Engineer: The target is a plasmid stabilization protein from Cytophagales: MENTEESKFQVIITDQAEVRFYEILDYLYDNYPRERAEQIADELRDTANKLHHHPERGTLESKLANRSQGYRYILYTRTSRTDVKVIYYIDQPSFTVYITDFFPTEKDNLQLPKRNQ

The starting nanobody, numbered sequentially along its chain, is: EVQLVESGGGLVQPGGSLRLSCAASGFTSSVDVMAWFRQAPGKEREGVSGIRPSRGITYYADSVKGRFTISSDNAKNTVYLQMNSLRPEDTAVYYCARTWLLRDVRGNRDDADYWGKGTLVTVSS

Here is the predicted structure of the unmutated complex.
Amino acid sequence: MENTEESKFQVIITDQAEVRFYEILDYLYDNYPRERAEQIADELRDTANKLHHHPERGTLESKLANRSQGYRYILYTRTSRTDVKVIYYIDQPSFTVYITDFFPTEKDNLQLPKRNQ
Amino acid sequence: EVQLVESGGGLVQPGGSLRLSCAASGFTSSVDVMAWFRQAPGKEREGVSGIRPSRGITYYADSVKGRFTISSDNAKNTVYLQMNSLRPEDTAVYYCARTWLLRDVRGNRDDADYWGKGTLVTVSS
Repeated sequence: MENTEESKFQVIITDQAEVRFYEILDYLYDNYPRERAEQIADELRDTANKLHHHPERGTLESKLANRSQGYRYILYTRTSRTDVKVIYYIDQPSFTVYITDFFPTEKDNLQLPKRNQ
Repeated sequence: EVQLVESGGGLVQPGGSLRLSCAASGFTSSVDVMAWFRQAPGKEREGVSGIRPSRGITYYADSVKGRFTISSDNAKNTVYLQMNSLRPEDTAVYYCARTWLLRDVRGNRDDADYWGKGTLVTVSS
């Protein structure tokens, strides 16, 4: 059975990534009005959903360059100082993207390898 | 696998009460939004109520505010919908759903990750 559309990938959010998403949402609730916090979280989810298409366009994550999965990221960027990396890898044979982390860029990047073992 | 199982539907007279239950199994997350949607015959599925148990944040559609109460028992991974002062227009199949954001319920969105099979509530005059 062929896929007649351009390289549409299944996007799977791992259990670890789900935990990280909710940590970000909790931070947003603590720092923004409820409606705004939910809007920001929805925008982050929309950014992650872009990985259904052309996931190879994401930047290779240098802090994970020694991992065989070929970890990549795309950014959710706001005009505030808060950016979030959506960390993922591609399983090309199954046309599947595994999102493994939502990583706020203001955090110490030395933690990134530990979180993605 | 994730399973959501609704119970507590039935036939009730206008002005009556019912309590719906939704038991979740197959995952251990208690941080998600658990929600109730309903679909009356010939109508689009609509959001009724939602709860984020970790924060105790709730949402109610305007049509049910003051009559319905959502609650959770996090130890049992179960969400309840207490429906009071029922009206014939509350007649619908009620679905339990898991979603990521409370706003998914407000917008009558149909993008929840997991759905129960539904339980029928009939309010008959």

Analyst: Every structure and effect on binding here comes from computational prediction, not measurement.

Engineer: What does L102F/R103K do to the nanobody?

Analyst: It is predicted to be very harmful. In the starting CDR3, Leu102 and Arg103 make backbone hydrogen bonds to target Glu38, and Arg103 forms a salt bridge with target Asp42. The mutant cannot be placed reliably, so neither change can be singled out. The starting design remains the current lead.

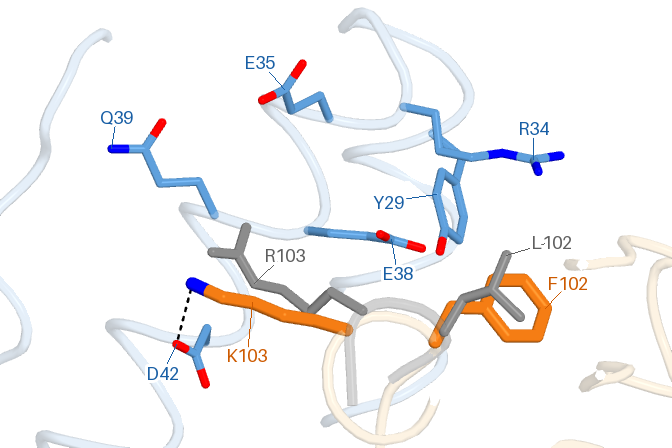
L102F/R103K near target Arg34, Glu38 and Asp42, with old side chains gray, new ones orange and target residues blue. Here and below, any dashes link polar atoms that lie close in one sampled model; the text follows the consensus of the predictions, so the two can differ.

Engineer: What about V31Y/R52M?

Analyst: Predicted binding is stronger, and this becomes the current lead. In CDR1, Tyr31 rests against target Tyr22, as valine does. In CDR2, Met52 keeps target Tyr29 but gives up arginine's contacts with Tyr22 and Leu25 and its salt bridge to Asp26. Aromatic packing at 31 may outweigh those losses, though neither change is isolated.

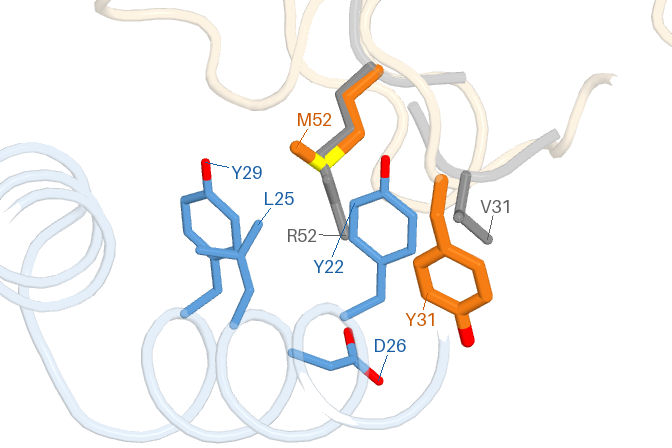
V31Y/R52M beside target Tyr22, Leu25, Asp26 and Tyr29.

Engineer: And adding D32F/L102F?

Analyst: A predicted gain, and both changes carry forward. Phe32 loses aspartate's hydrogen bond to target Tyr22 but packs against Glu18, plausibly relieving repulsion between two acids. Leu102 only grazes target Arg34 and Glu38 in the previous lead, while Phe102 lies against both and makes the backbone hydrogen bond to Glu38. Binder Ser54 also gains a hydrogen bond to target Tyr22.

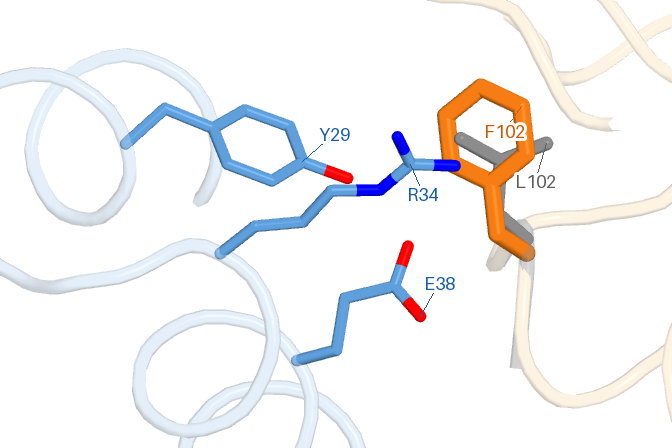
L102F among target Tyr29, Arg34 and Glu38.

Engineer: How does Y31S/F102Y fare?

Analyst: Predicted binding is much weaker, with no dependable placement. Serine removes the ring that meets target Tyr22, and tyrosine adds a hydroxyl to the ring beside target Arg34 and Glu38. Either could be responsible.

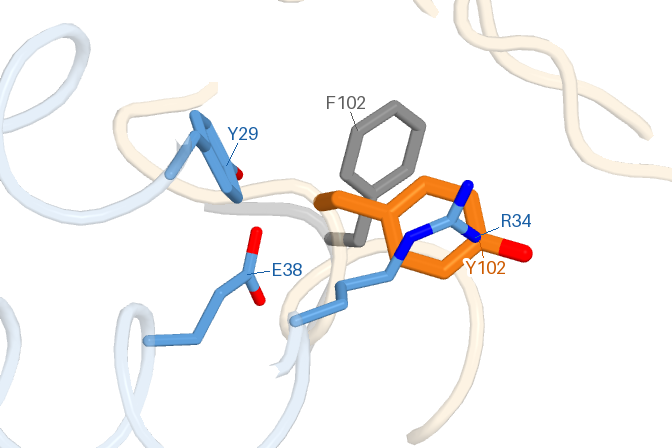
F102Y with target Tyr29, Arg34 and Glu38.

Engineer: What happens with S54N/Y59W?

Analyst: This mutant is predicted to be harmful. Asn54 loses serine's hydrogen bond to target Tyr22 and finds no lasting partner, while binder position 59 only brushes target Arg34 with either ring. The missing bond is the likelier cause.

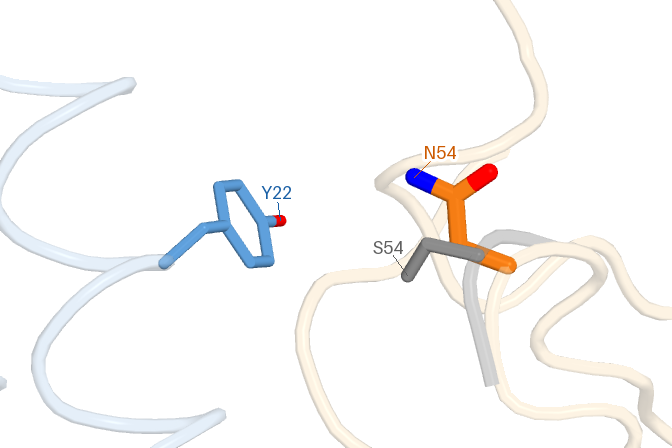
S54N beside target Tyr22.

Engineer: And I57L/F102L?

Analyst: A large predicted loss. Leu57 keeps isoleucine's contacts with target Tyr29 and Arg34, but Leu102 scarcely reaches Arg34 and Glu38. Other contacts rearrange too: binder Tyr31 and Ser54 let go of target Tyr22, while binder Phe32 and Thr99 pick it up. This suggests that the ring at 102 helps seat the nanobody, though the altered branching at 57 may also matter.

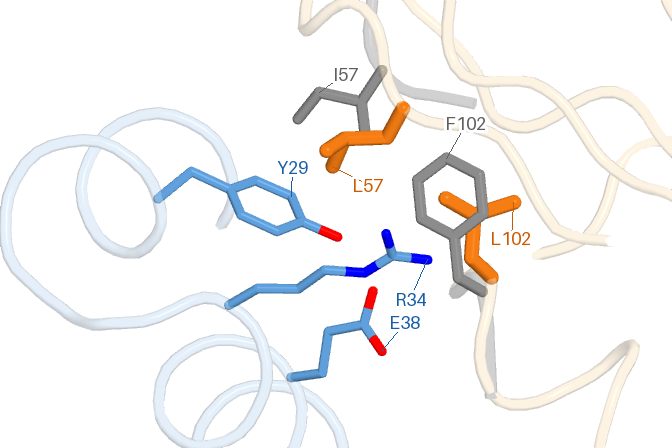
I57L/F102L near target Tyr29, Arg34 and Glu38.

Engineer: What does L101I/R103Y give?

Analyst: Much weaker predicted binding. Ile101 keeps most of leucine's target neighbours, trading Glu38 for Phe21. Tyr103 retains the backbone hydrogen bond to target Glu38 and still touches Asp42, but cannot form the salt bridge. Losing a positive charge on this acidic stretch of helix is a plausible cost, as is a poorer fit at 101.

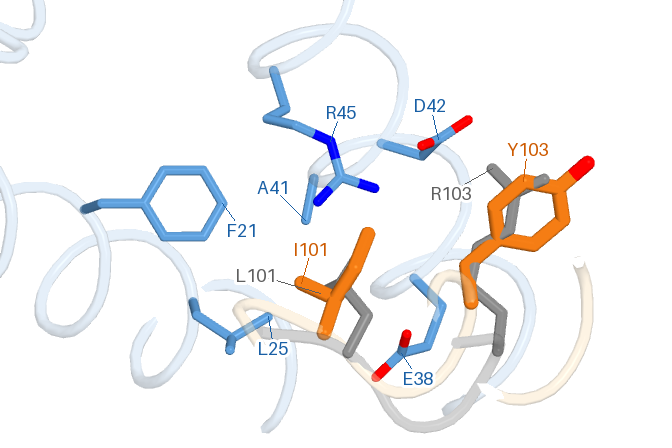
L101I/R103Y with target Phe21, Leu25, Glu38 and Asp42.

Engineer: How about M52R/R103G?

Analyst: It is predicted to be very harmful, and the nanobody shifts. Gly103 keeps the backbone bond to target Glu38 but has no side chain to pair with Asp42. The restored Arg52 only skims target Tyr22, Leu25 and Tyr29, without recovering its Asp26 salt bridge. Backbone bonding at 103 may not be enough to hold the loop.

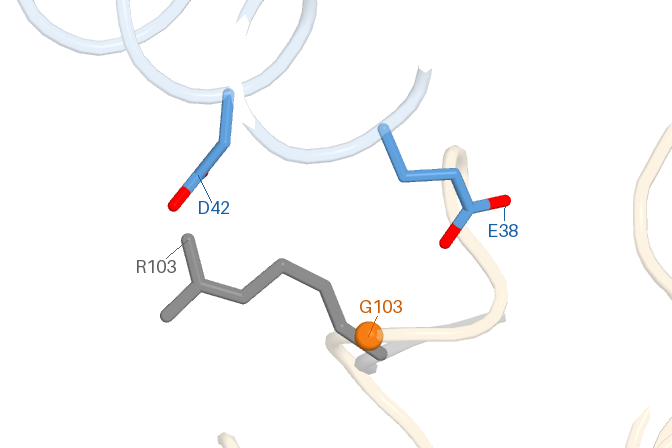
R103G beside target Glu38 and Asp42.

Engineer: And Y31P/R106D?

Analyst: It is predicted to be harmless, with no clear gain, so the current lead stays. Pro31 still contacts target Tyr22, although binder Ser54 loses its hydrogen bond there. Asp106 gives up arginine's salt bridge to target Glu35. That bridge and the ring at 31 both appear dispensable, unless the changes offset each other.

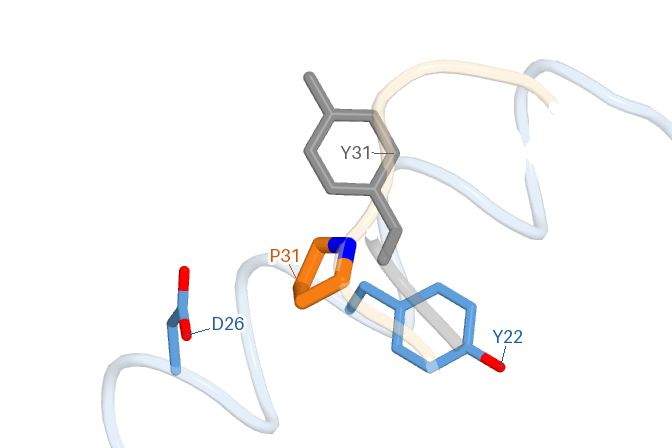
Y31P near target Tyr22 and Asp26.

Engineer: What comes of R55L/R98G?

Analyst: A large predicted loss, leaving the binding position uncertain. In the current lead, Arg55 pairs with target Asp26 and Asp30 and lies against Tyr29, while Arg98 pairs with target Glu18. Neither replacement is charged, so the mutant probably loses anchors at both ends of that helical stretch.

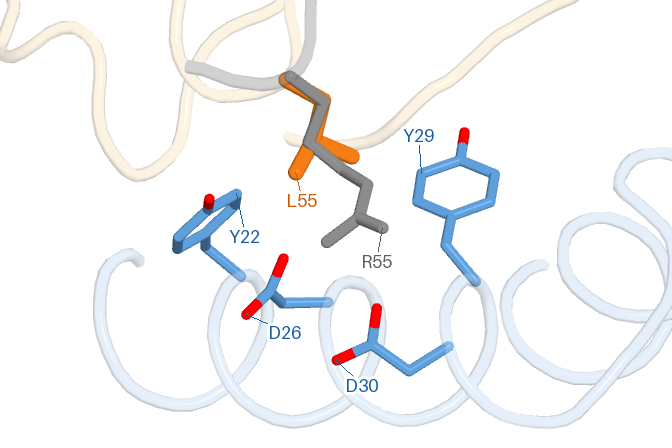
R55L laid onto the earlier design's pose, with target Asp26, Tyr29 and Asp30.

Engineer: What about Y59W/F102E?

Analyst: Predicted binding is far weaker, and no reliable complex emerges. Binder Tyr59 is peripheral, whereas Phe102 covers target Arg34 and Glu38. Glutamate could in principle pair with Arg34, but it removes the ring and may repel Glu38. Trp59 also appears in an earlier losing mutant, so it may contribute.

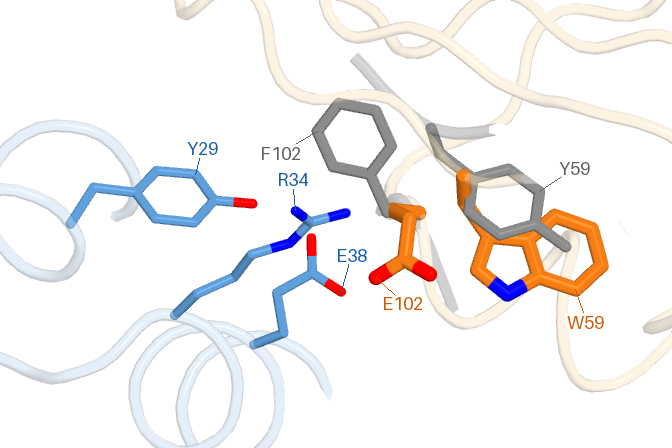
Y59W/F102E near target Tyr29, Arg34 and Glu38.

Engineer: And T58D/L101H?

Analyst: This is predicted to be very harmful, with no trustworthy placement. Binder Leu101 sits among target Leu25, Glu38, Ala41, Asp42 and Arg45. Even charged residues offer nonpolar carbon stems, which may suit leucine better than polar histidine. Binder Thr58 makes a backbone hydrogen bond to target Arg34, and whether aspartate keeps it is unclear.

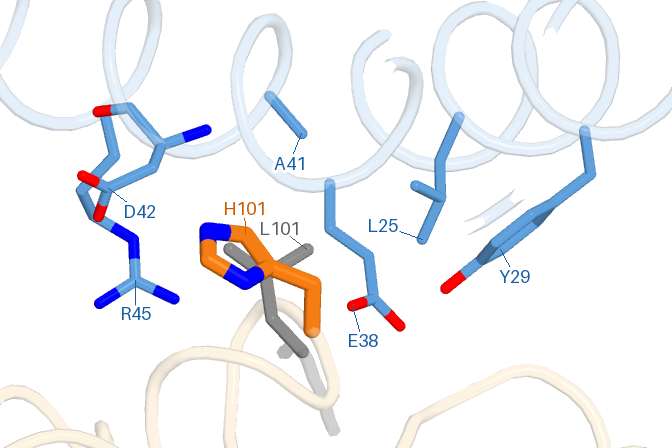
L101H among target Leu25, Ala41, Asp42 and Arg45.

Engineer: How does R55L/L101R turn out?

Analyst: Predicted binding is much weaker, and the nanobody sits differently. Leu55 loses the salt bridges to target Asp26 and Asp30 and meets Phe21 instead. Arg101 leaves leucine's site to touch target Tyr29 and pair with Asp30. The new salt bridge apparently cannot make up for the original arrangement.

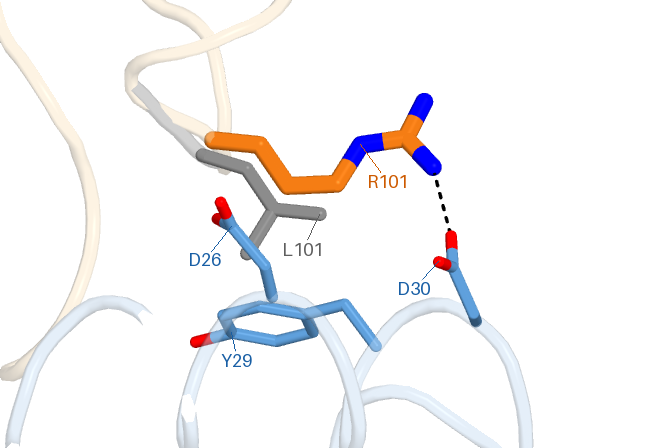
L101R near target Asp26, Tyr29 and Asp30, with the old binder laid onto the new pose.

Engineer: What does F102D/R103L do?

Analyst: It brings a large predicted loss and no settled binding position. The changes remove both the ring against target Arg34 and Glu38 and the charge that pairs with Asp42. A more negative loop probably suits this acidic surface poorly.

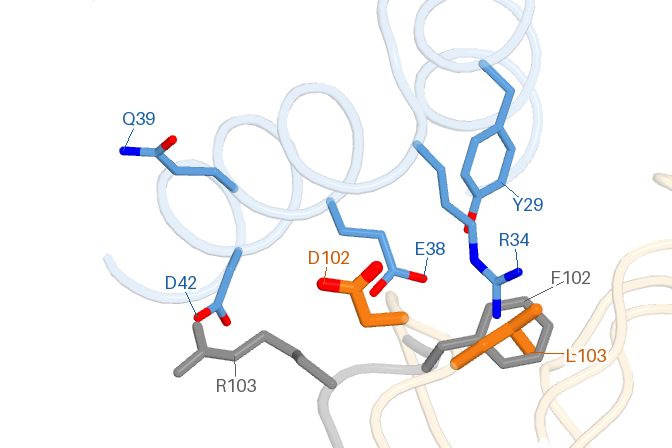
F102D/R103L laid onto the earlier design's pose, with target Arg34, Glu38 and Asp42.

Engineer: And I57E/R109K?

Analyst: It is predicted to be helpful and becomes the current lead. Glu57 replaces isoleucine's packing against target Tyr29 and Arg34 with a salt bridge to Arg34. Lys109 makes no lasting contact, losing arginine's bridge to target Asp42 but also its closeness to the like-charged Arg45. Binder Arg103 gains a hydrogen bond to the backbone of target Glu38. The new pairing, reduced repulsion or both may explain the gain.

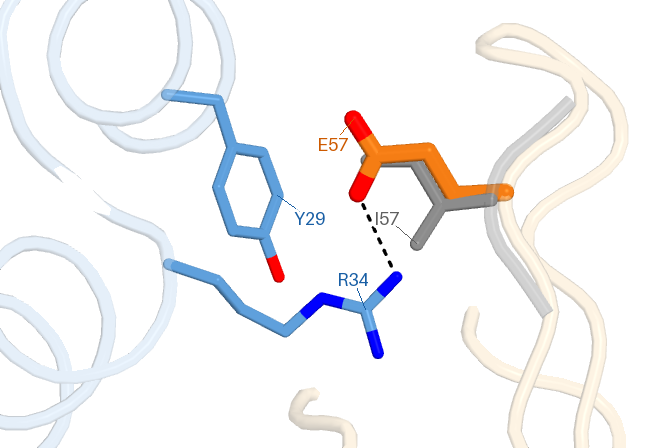
I57E beside target Tyr29 and Arg34.

Engineer: What about L101N/F102H?

Analyst: Predicted binding is far weaker, and the mutant cannot be positioned with confidence. Binder Leu101 and Phe102 together cover target residues including Leu25, Arg34, Glu38 and Ala41. More polar side chains are likely costlier to bury there.

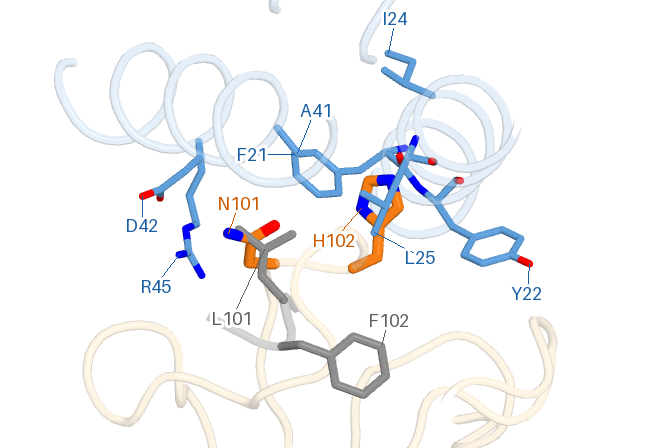
L101N/F102H laid onto the earlier design's pose, with target Phe21, Leu25, Ala41 and Arg45.

Engineer: How does Y31N/R98I fare?

Analyst: It is predicted to be very harmful, with no reliable placement. It removes the ring against target Tyr22 and the salt bridge to Glu18. Since binder position 31 accommodates valine or proline in other designs, losing Arg98 is the stronger suspect, though it never changes alone.

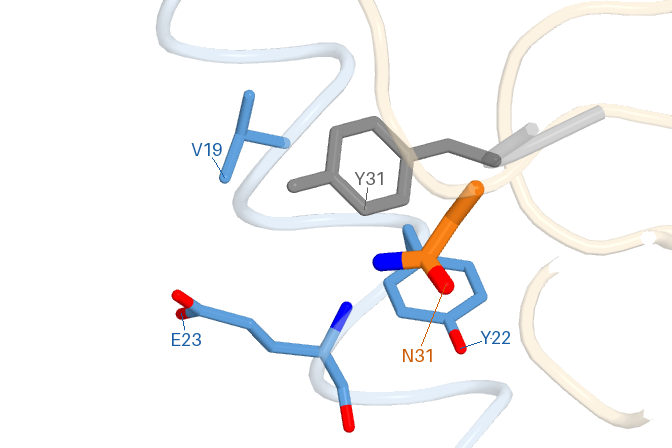
Y31N laid onto the earlier design's pose, with target Val19, Tyr22 and Glu23.

Engineer: And S54T/D104N?

Analyst: A large predicted loss, again without a dependable complex. Binder Ser54 touches and hydrogen-bonds to target Tyr22, and binder Asp104 pairs with target Arg45. Threonine's extra methyl may crowd the first site, while asparagine removes the charge at the second.

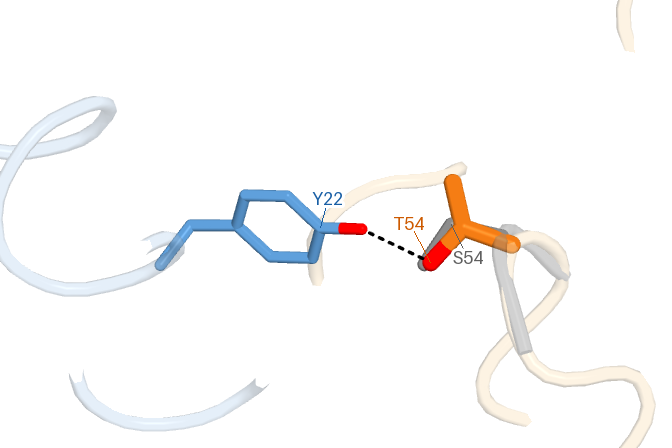
S54T beside target Tyr22.

Engineer: Which design is best overall?

Analyst: The one carrying V31Y/D32F/R52M/I57E/L102F/R109K. Its predicted binding is much stronger than the starting design's, and its interface is modelled with confidence. Its sequence is: EVQLVESGGGLVQPGGSLRLSCAASGFTSSYFVMAWFRQAPGKEREGVSGIMPSRGETYYADSVKGRFTISSDNAKNTVYLQMNSLRPEDTAVYYCARTWLFRDVRGNKDDADYWGKGTLVTVSS

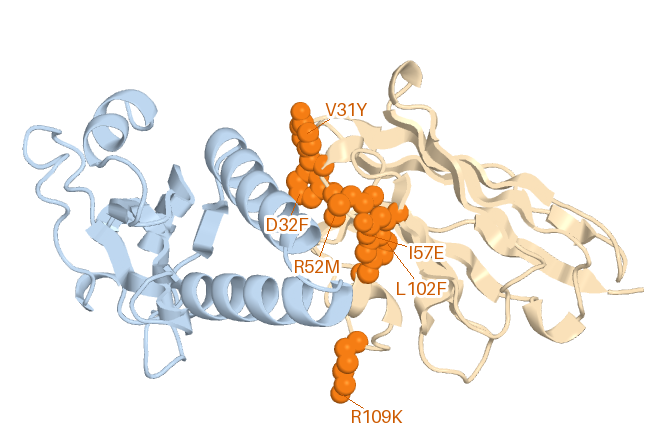
The final complex, with the target pale blue, the binder pale orange and side chains that differ from the start as orange spheres.

Engineer: What does this target want from a binder?

Analyst: The predictions favor a hydrophobic CDR3 core: Trp100 against target Ile13, Glu18 and Phe21, Leu101 against target Leu25 and Ala41, and Phe102 across target Arg34 and Glu38.

Around that core they favor matched charges. Binder arginines at 55, 98 and 103 meet target Asp26 and Asp30, Glu18, and Asp42, respectively, while binder acids at 57 and 104 meet target Arg34 and Arg45. The best design also places a small hydrogen-bonding Ser54 by target Tyr22 and an uncharged Phe32 by target Glu18. Binder positions 31, 106 and 109 seem more forgiving.

The predictions argue against polar or charged replacements at 101 and 102, and against removing the charges at 55, 98, 103 or 104. Because every mutant pairs two changes, these preferences for individual positions remain inferences.